# Mutating a helical minibinder against a STAS/SEC14 domain protein

The starting design is a 67-residue minibinder that lays two helices against a STAS/SEC14 domain-containing protein from a Cytophagales bacterium. All structures and binding effects here are computed, and only experiments could confirm them.

Target sequence: MVQTSEVLFENRSITLAWDHKGQFLHVEWKGFANNEGYREILLKQIELTREKRARRILYDLRNMGVVSRDNQAYTNEEYFPAVSRAGNKVAAIVVPENVFGEMSVSAIMGARNEALFQAQIFDDPGPAKAWLEKT

Starting design: MSRRERRRRRLRRLLQEAYEVALDLLEAQMEEIDELDDEEEIEEAEEIIERANRVSVRAFERYVESL

Computed backbone of the complex, before any changes:
Amino acid sequence: MVQTSEVLFENRSITLAWDHKGQFLHVEWKGFANNEGYREILLKQIELTREKRARRILYDLRNMGVVSRDNQAYTNEEYFPAVSRAGNKVAAIVVPENVFGEMSVSAIMGARNEALFQAQIFDDPGPAKAWLEKT
Amino acid sequence: MSRRERRRRRLRRLLQEAYEVALDLLEAQMEEIDELDDEEEIEEAEEIIERANRVSVRAFERYVESL
């Protein structure tokens, strides 16, 4: 079958891919990243959002663990404004399966500036992708 | 208030406290990792944190599900 995804960046913590059919940046979190690694990944996401003119981002966070308080703040104060300036308007978030990851993501989402982009939360990547493709 | 409701509230408080401890431990370990230069040592430390985090979260998830 023809693959619609193109892997743009990958390490042990993350896979970043471009979905050609849906025209979205696909962020698949795979494991732990330390402070420097977490921020480098977010900077890479901003860069790729700009390069692909990615209006849509799918965050598959099912395997994300706890996020430090400093990185939660960084996500809200630096990352979201920057990725919005890079062109992101819509985000689908598939929540972590573990409770501490889910609590971290909930804290991030609860503290965000909702004016920066439209976001919706999902349990499963299928519905998330469908919603993104029509939004 | 029913016995089940009191138990559920207590467990939510314990879960929140466990989350705060998990954040504290993560942050302390990240400070130690930030001082390491050897990539192999960094990877080993990160694997230990990830395993500990998964086991702790799974135990609390089972406990909450038993409410």

On binder helix 1, L15, A18, Y19 and A22 cover a hydrophobic patch formed by target V99, F100 and M103, and Y19 hydrogen-bonds to target Q72 and S104. Binder E20, D24 and E27 form salt bridges with target R69, while L23, L26 and M30 follow the surface around target V66, S68 and F32.

On helix 2, binder E46, I49 and E50 gather around target F32, and E47 pairs with target R12. Farther along, binder V57 and F60 meet target F100. Each mutant is made from the running best and compared with it.

## 1. V57→A

Computed binding goes up with V57→A on helix 2. Valine lies against target N98, V99 and F100, whereas alanine touches only F100. Elsewhere, binder E46 gains a salt bridge with target R12, and binder E50 gains contact with target G31 and a hydrogen bond to the F32 backbone. The smaller side chain may let the helix settle better along its length. This mutant becomes the running best.

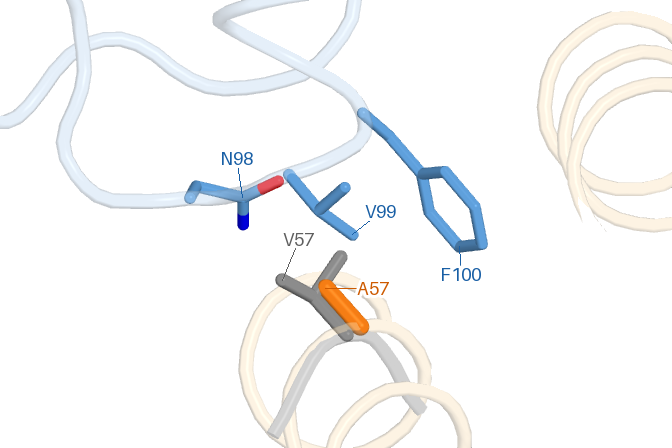
V57→A beside target N98, V99 and F100, with the old side chain gray, the new one orange and target residues blue. The close-ups each come from a single predicted structure, whose polar contacts are dashed; some don't hold up in repeat predictions, and the text doesn't count them.

## 2. I33→T

The I33→T mutant ranks worse. Isoleucine on helix 1 only grazes target N34, and threonine makes no lasting contact. A few contacts appear elsewhere, but binder A18, L23 and M30 lose their packing against target F100, V66 and F32, respectively. Isoleucine may help position the helix in a way that the smaller, polar threonine cannot.

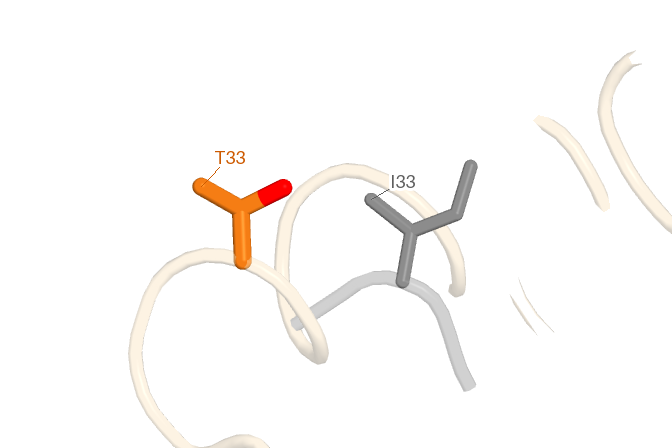
I33→T, with the old binder laid onto the new pose and no target residue near enough to draw.

## 3. N53→S

Predicted affinity is essentially unchanged by N53→S. Both residues sit on helix 2 just within reach of target V66 and N98. Exchanging one small polar side chain for another seems to matter little at so loose a contact, and N53 stays.

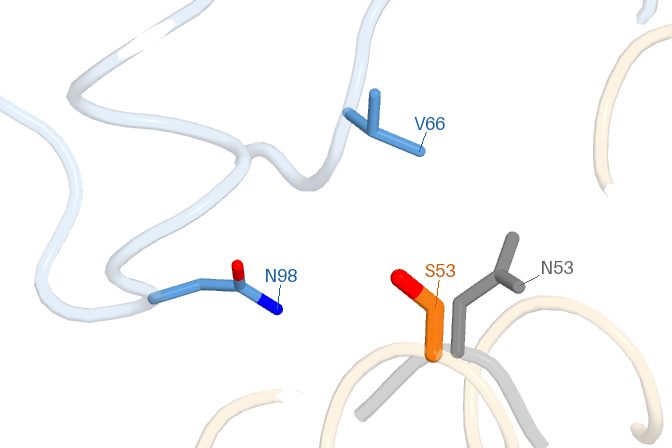
N53→S near target V66 and N98.

## 4. S56→D

With S56→D, the modelled interaction gets much weaker. Serine on helix 2 lightly brushes target F100, and the mutant cannot be placed reliably on the target, so its contacts are unknown. One plausible cause is the cost of taking a charged carboxylate out of water beside a hydrophobic ring.

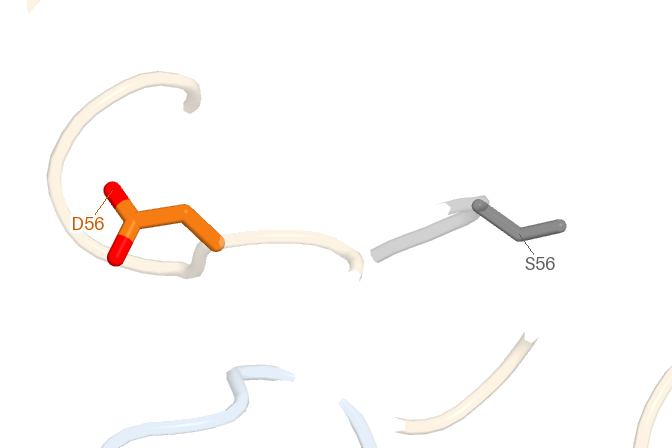
S56→D, with the mutant laid onto the earlier design's pose and no target residue near enough to draw.

## 5. E61→H

E61→H is computed to be unfavorable. In the running best, this helix 2 glutamate rests against target V99 and hydrogen-bonds to its backbone. Histidine bonds to target E102 instead. Binder N53 and V55 find new contacts, but binder A57 leaves target F100, E50 leaves target G31, and E46 loses its hydrogen bond to target N34. The helix appears to shift into a less suitable position.

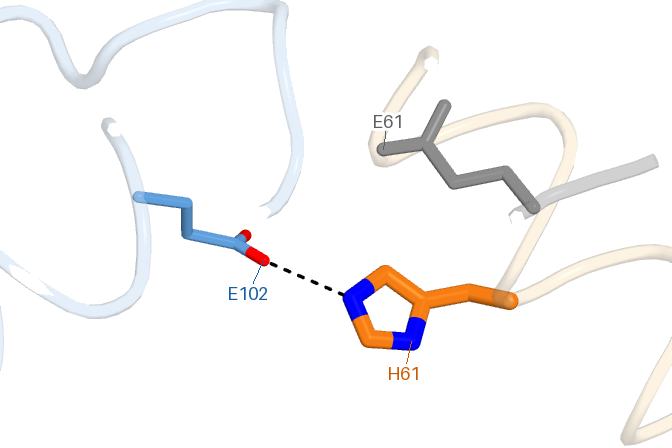
E61→H near target E102, with the old binder laid onto the new pose.

## 6. E20→Q

The ranking holds about level with E20→Q on helix 1. In the running best, E20 makes only marginal contact with target R69. Glutamine skims target R69 and M103, and binder L23 loses contact with target S68. This charge looks dispensable, perhaps because binder D24 and E27 already serve the arginine. The mutation is not kept.

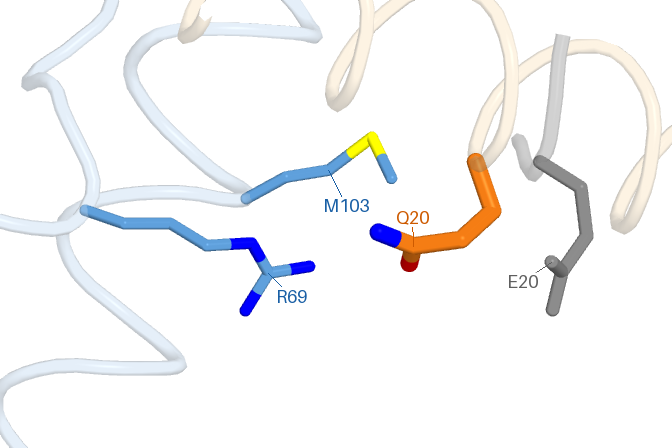
E20→Q near target R69 and M103, with the old binder laid onto the new pose.

## 7. I49→V

Predicted affinity is higher with I49→V. Valine keeps this helix 2 position against target F32, and binder I33 now reaches the same ring. Removing one carbon preserves a branched hydrophobic surface and may let both helices close around the phenylalanine. The running best now carries V57→A and I49→V.

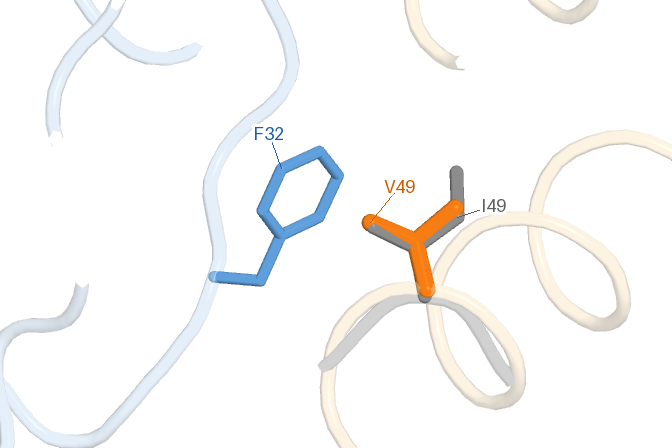
I49→V beside target F32.

## 8. E46→W

Computed binding goes down with E46→W on helix 2. Tryptophan still lies against target F32 and N34, but lacks glutamate's salt bridge to target R12 and hydrogen bond to N34. Binder E20 gains a salt bridge with target R69, while binder L26, I33 and E50 lose contact with target V67, F32 and G31, respectively. The bulky indole probably disturbs the surrounding fit.

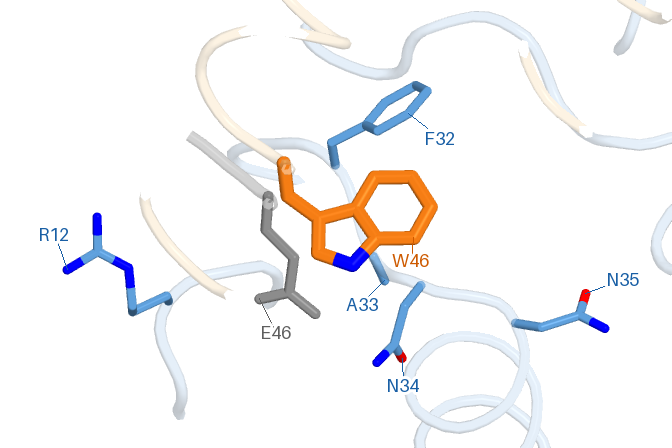
E46→W among target R12, F32, A33, N34 and N35.

## 9. F60→E

The F60→E mutant ranks far worse. Phenylalanine on helix 2 meets the ring of target F100. Glutamate touches both V99 and F100 on the target, but brings a charge to these nonpolar side chains, which is likely costly. Binder A57 and E61 also lose their packing on this patch, and binder E46 no longer packs against target N34.

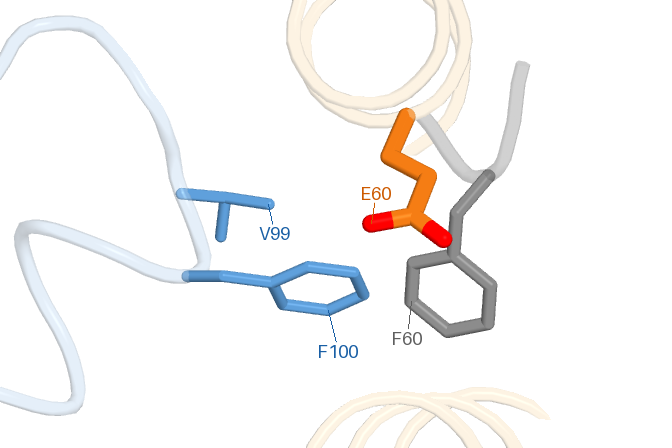
F60→E beside target V99 and F100.

## 10. M30→L

M30→L leaves computed binding about where it was. From helix 1, leucine covers target F32, N34 and N35 just as methionine does. Either hydrophobic side chain seems to fill the space adequately, and the running best keeps M30.

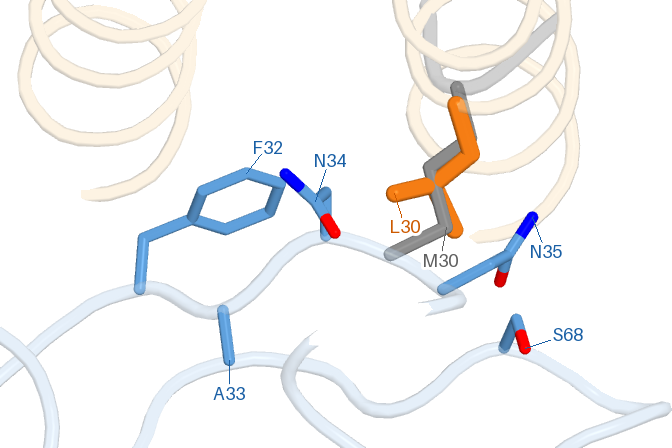
M30→L among target F32, A33, N34, N35 and S68.

## 11. E61→Y

Predicted affinity is much lower with E61→Y. Glutamate sits against target V99, which tyrosine hardly reaches, and binder A57 loses contact with target F100. Although the neighboring target surface is hydrophobic, a rigid aromatic ring seems unable to follow it as the flexible glutamate does.

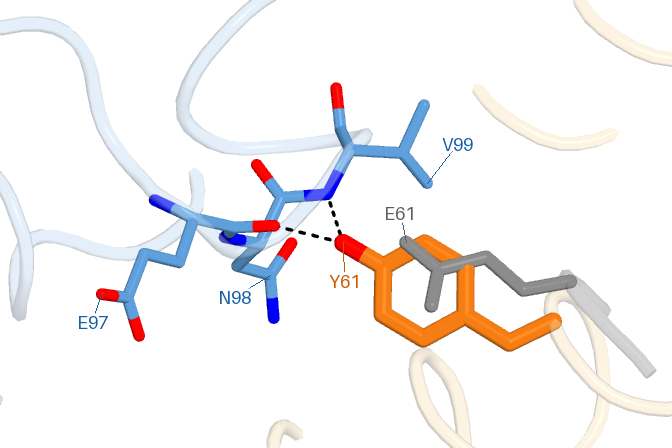
E61→Y near target E97, N98 and V99.

## 12. N53→W

The modelled interaction gets weaker with N53→W. Asparagine has only glancing contact with target V66 and N98, while tryptophan extends onto target F100. Meanwhile, binder I33 loses target F32. Fitting a large ring at an already well-covered patch may cost more than the new contact returns.

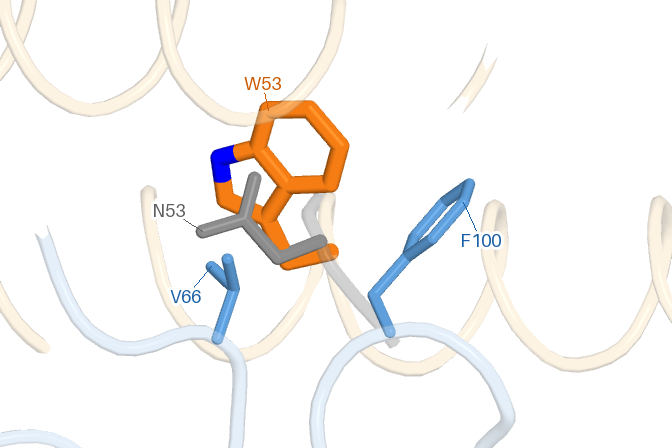
N53→W near target V66 and F100.

## 13. E46→D

Shortening the acid with E46→D gives a mutant that ranks worse. Aspartate retains the salt bridge to target R12, the packing against target F32 and N34, and the hydrogen bond to N34, so the contacts do not explain the result. Aspartate's lower helix propensity is one possible factor.

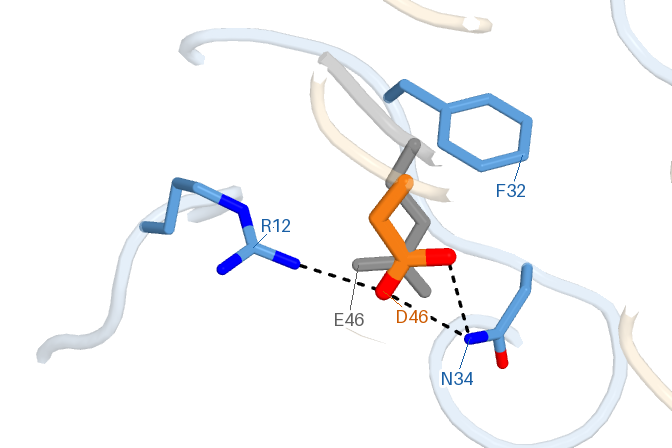
E46→D beside target R12, F32 and N34.

## 14. F60→Q

F60→Q is computed to be strongly unfavorable. Glutamine still touches target F100, but binder I33 and E50 lose contact with target F32 and G31, respectively. Because a neutral amide and glutamate both fare so poorly here, charge alone is unlikely to be the cause. The shared problem is probably the loss of a large hydrophobic ring.

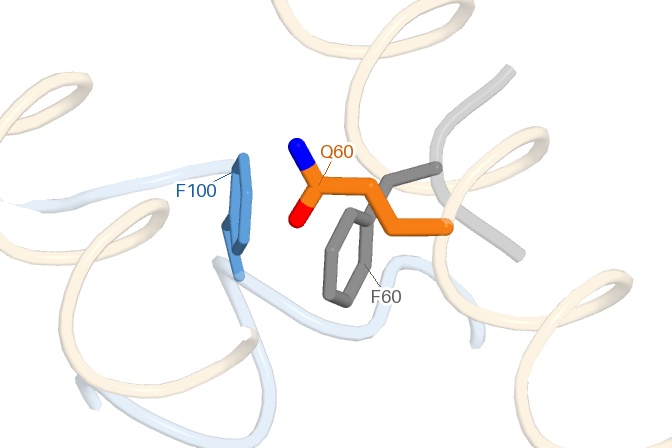
F60→Q beside target F100.

## 15. A22→N

With A22→N on helix 1, predicted affinity hardly moves. Both side chains lie against target F100, and binder E47 gains a salt bridge with target R12. The site may tolerate a modest polar group, or the new bridge may offset a small cost. A22 remains in the running best.

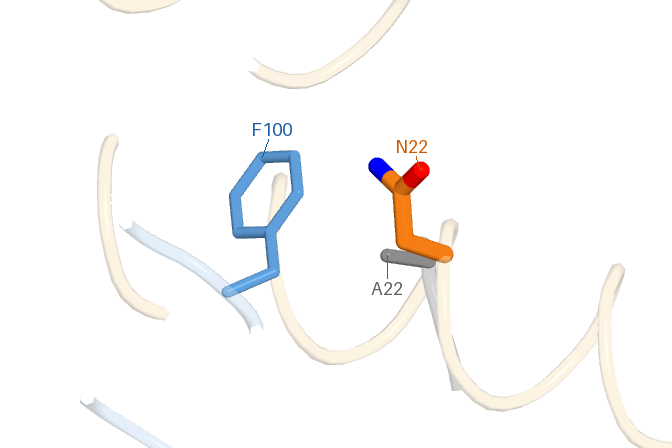
A22→N beside target F100.

## 16. E61→F

Computed binding drops sharply with E61→F. Glutamate's packing against target V99 dwindles to a faint touch, as it does with tyrosine, so the tyrosine hydroxyl is unlikely to be the issue. Histidine, tyrosine and phenylalanine all rank below glutamate, suggesting that this position suits a flexible, acidic side chain better than a ring.

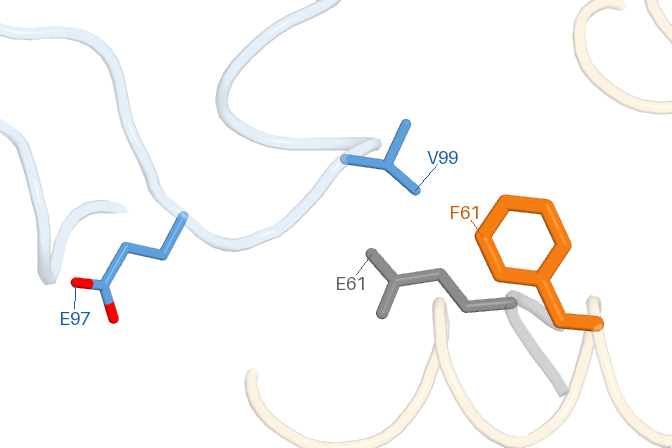
E61→F near target E97 and V99.

## 17. E46→T

The modelled interaction gets stronger with E46→T. Threonine keeps contact with target F32 but gives up glutamate's interactions with target R12 and N34. Binder E47 picks up a salt bridge to that arginine, while binder I33 loses target F32.

Tryptophan is bulky and aspartate is short but charged, and both rank worse here. A compact, neutral side chain with a methyl group may better suit the edge of the target ring, leaving a neighbor to pair with the arginine. E46→T joins V57→A and I49→V in the running best.

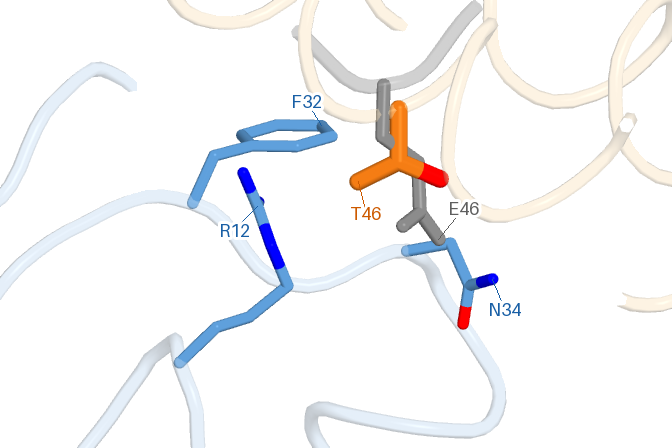
E46→T beside target R12, F32 and N34.

## 18. Y19→F

Predicted affinity is lower with Y19→F on helix 1. The ring still lies against target F100, M103 and S104, but removing the hydroxyl removes the hydrogen bond to target Q72. A new contact between binder N53 and target V66 does not make up the difference. With the ring's packing preserved, the missing hydrogen bond is the likeliest cause.

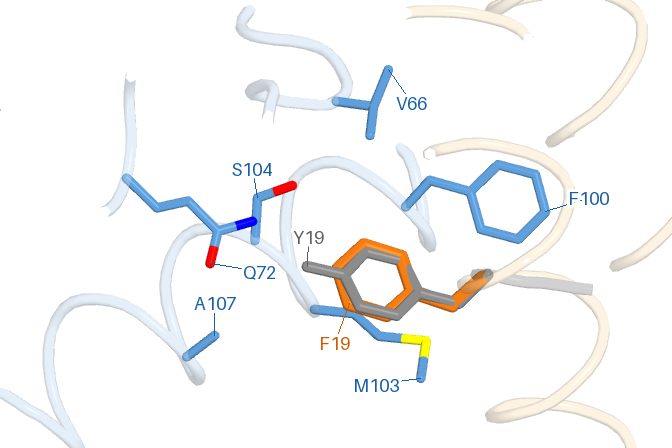
Y19→F among target V66, Q72, F100, M103, S104 and A107.

## The resulting design

The best design overall carries E46→T, I49→V and V57→A, each placing a smaller side chain on helix 2. It ranks far better than the start, and its interface is predicted with confidence.

Final design: MSRRERRRRRLRRLLQEAYEVALDLLEAQMEEIDELDDEEEIEEATEIVERANRVSARAFERYVESL

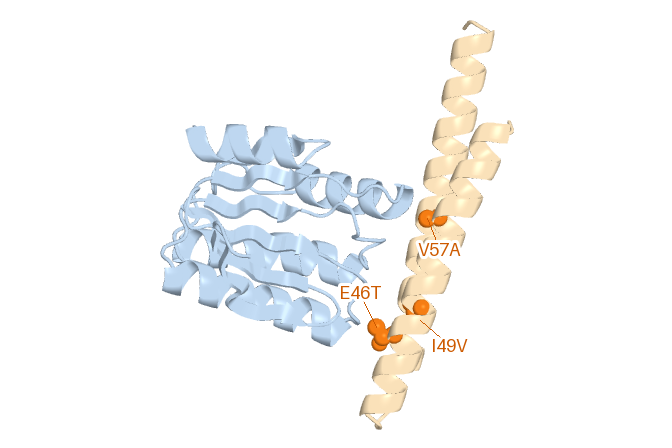
The whole final complex, with the target pale blue, the binder pale orange and the side chains of binder T46, V49 and A57 as orange spheres.

## What this target wants from a binder

The predictions favor close hydrophobic cover over two target rings, F100 and F32. Around target F100, they favor aromatic side chains at binder positions 19 and 60, with a small alanine at 57. Tyrosine is preferred at 19, where its hydroxyl reaches target Q72, and glutamate at 61, where it meets target V99 and its backbone.

Around target F32, the preference is for compact binder residues, T46 and V49, alongside L26, E50 and either methionine or leucine at 30. Acidic side chains complete the modelled interface: binder E43, E47 and E50 pair with target R12, and binder E20, D24 and E27 with target R69, although the charge at 20 appears optional.

The predictions argue against replacing binder F60 with glutamate or glutamine, placing rings at 61, or using tryptophan at 46 or 53, aspartate at 46 or 56, or threonine at 33. Overall, they favor keeping the aromatic anchors and trimming selected side chains on helix 2, even when the trimmed residue itself touches less of the target.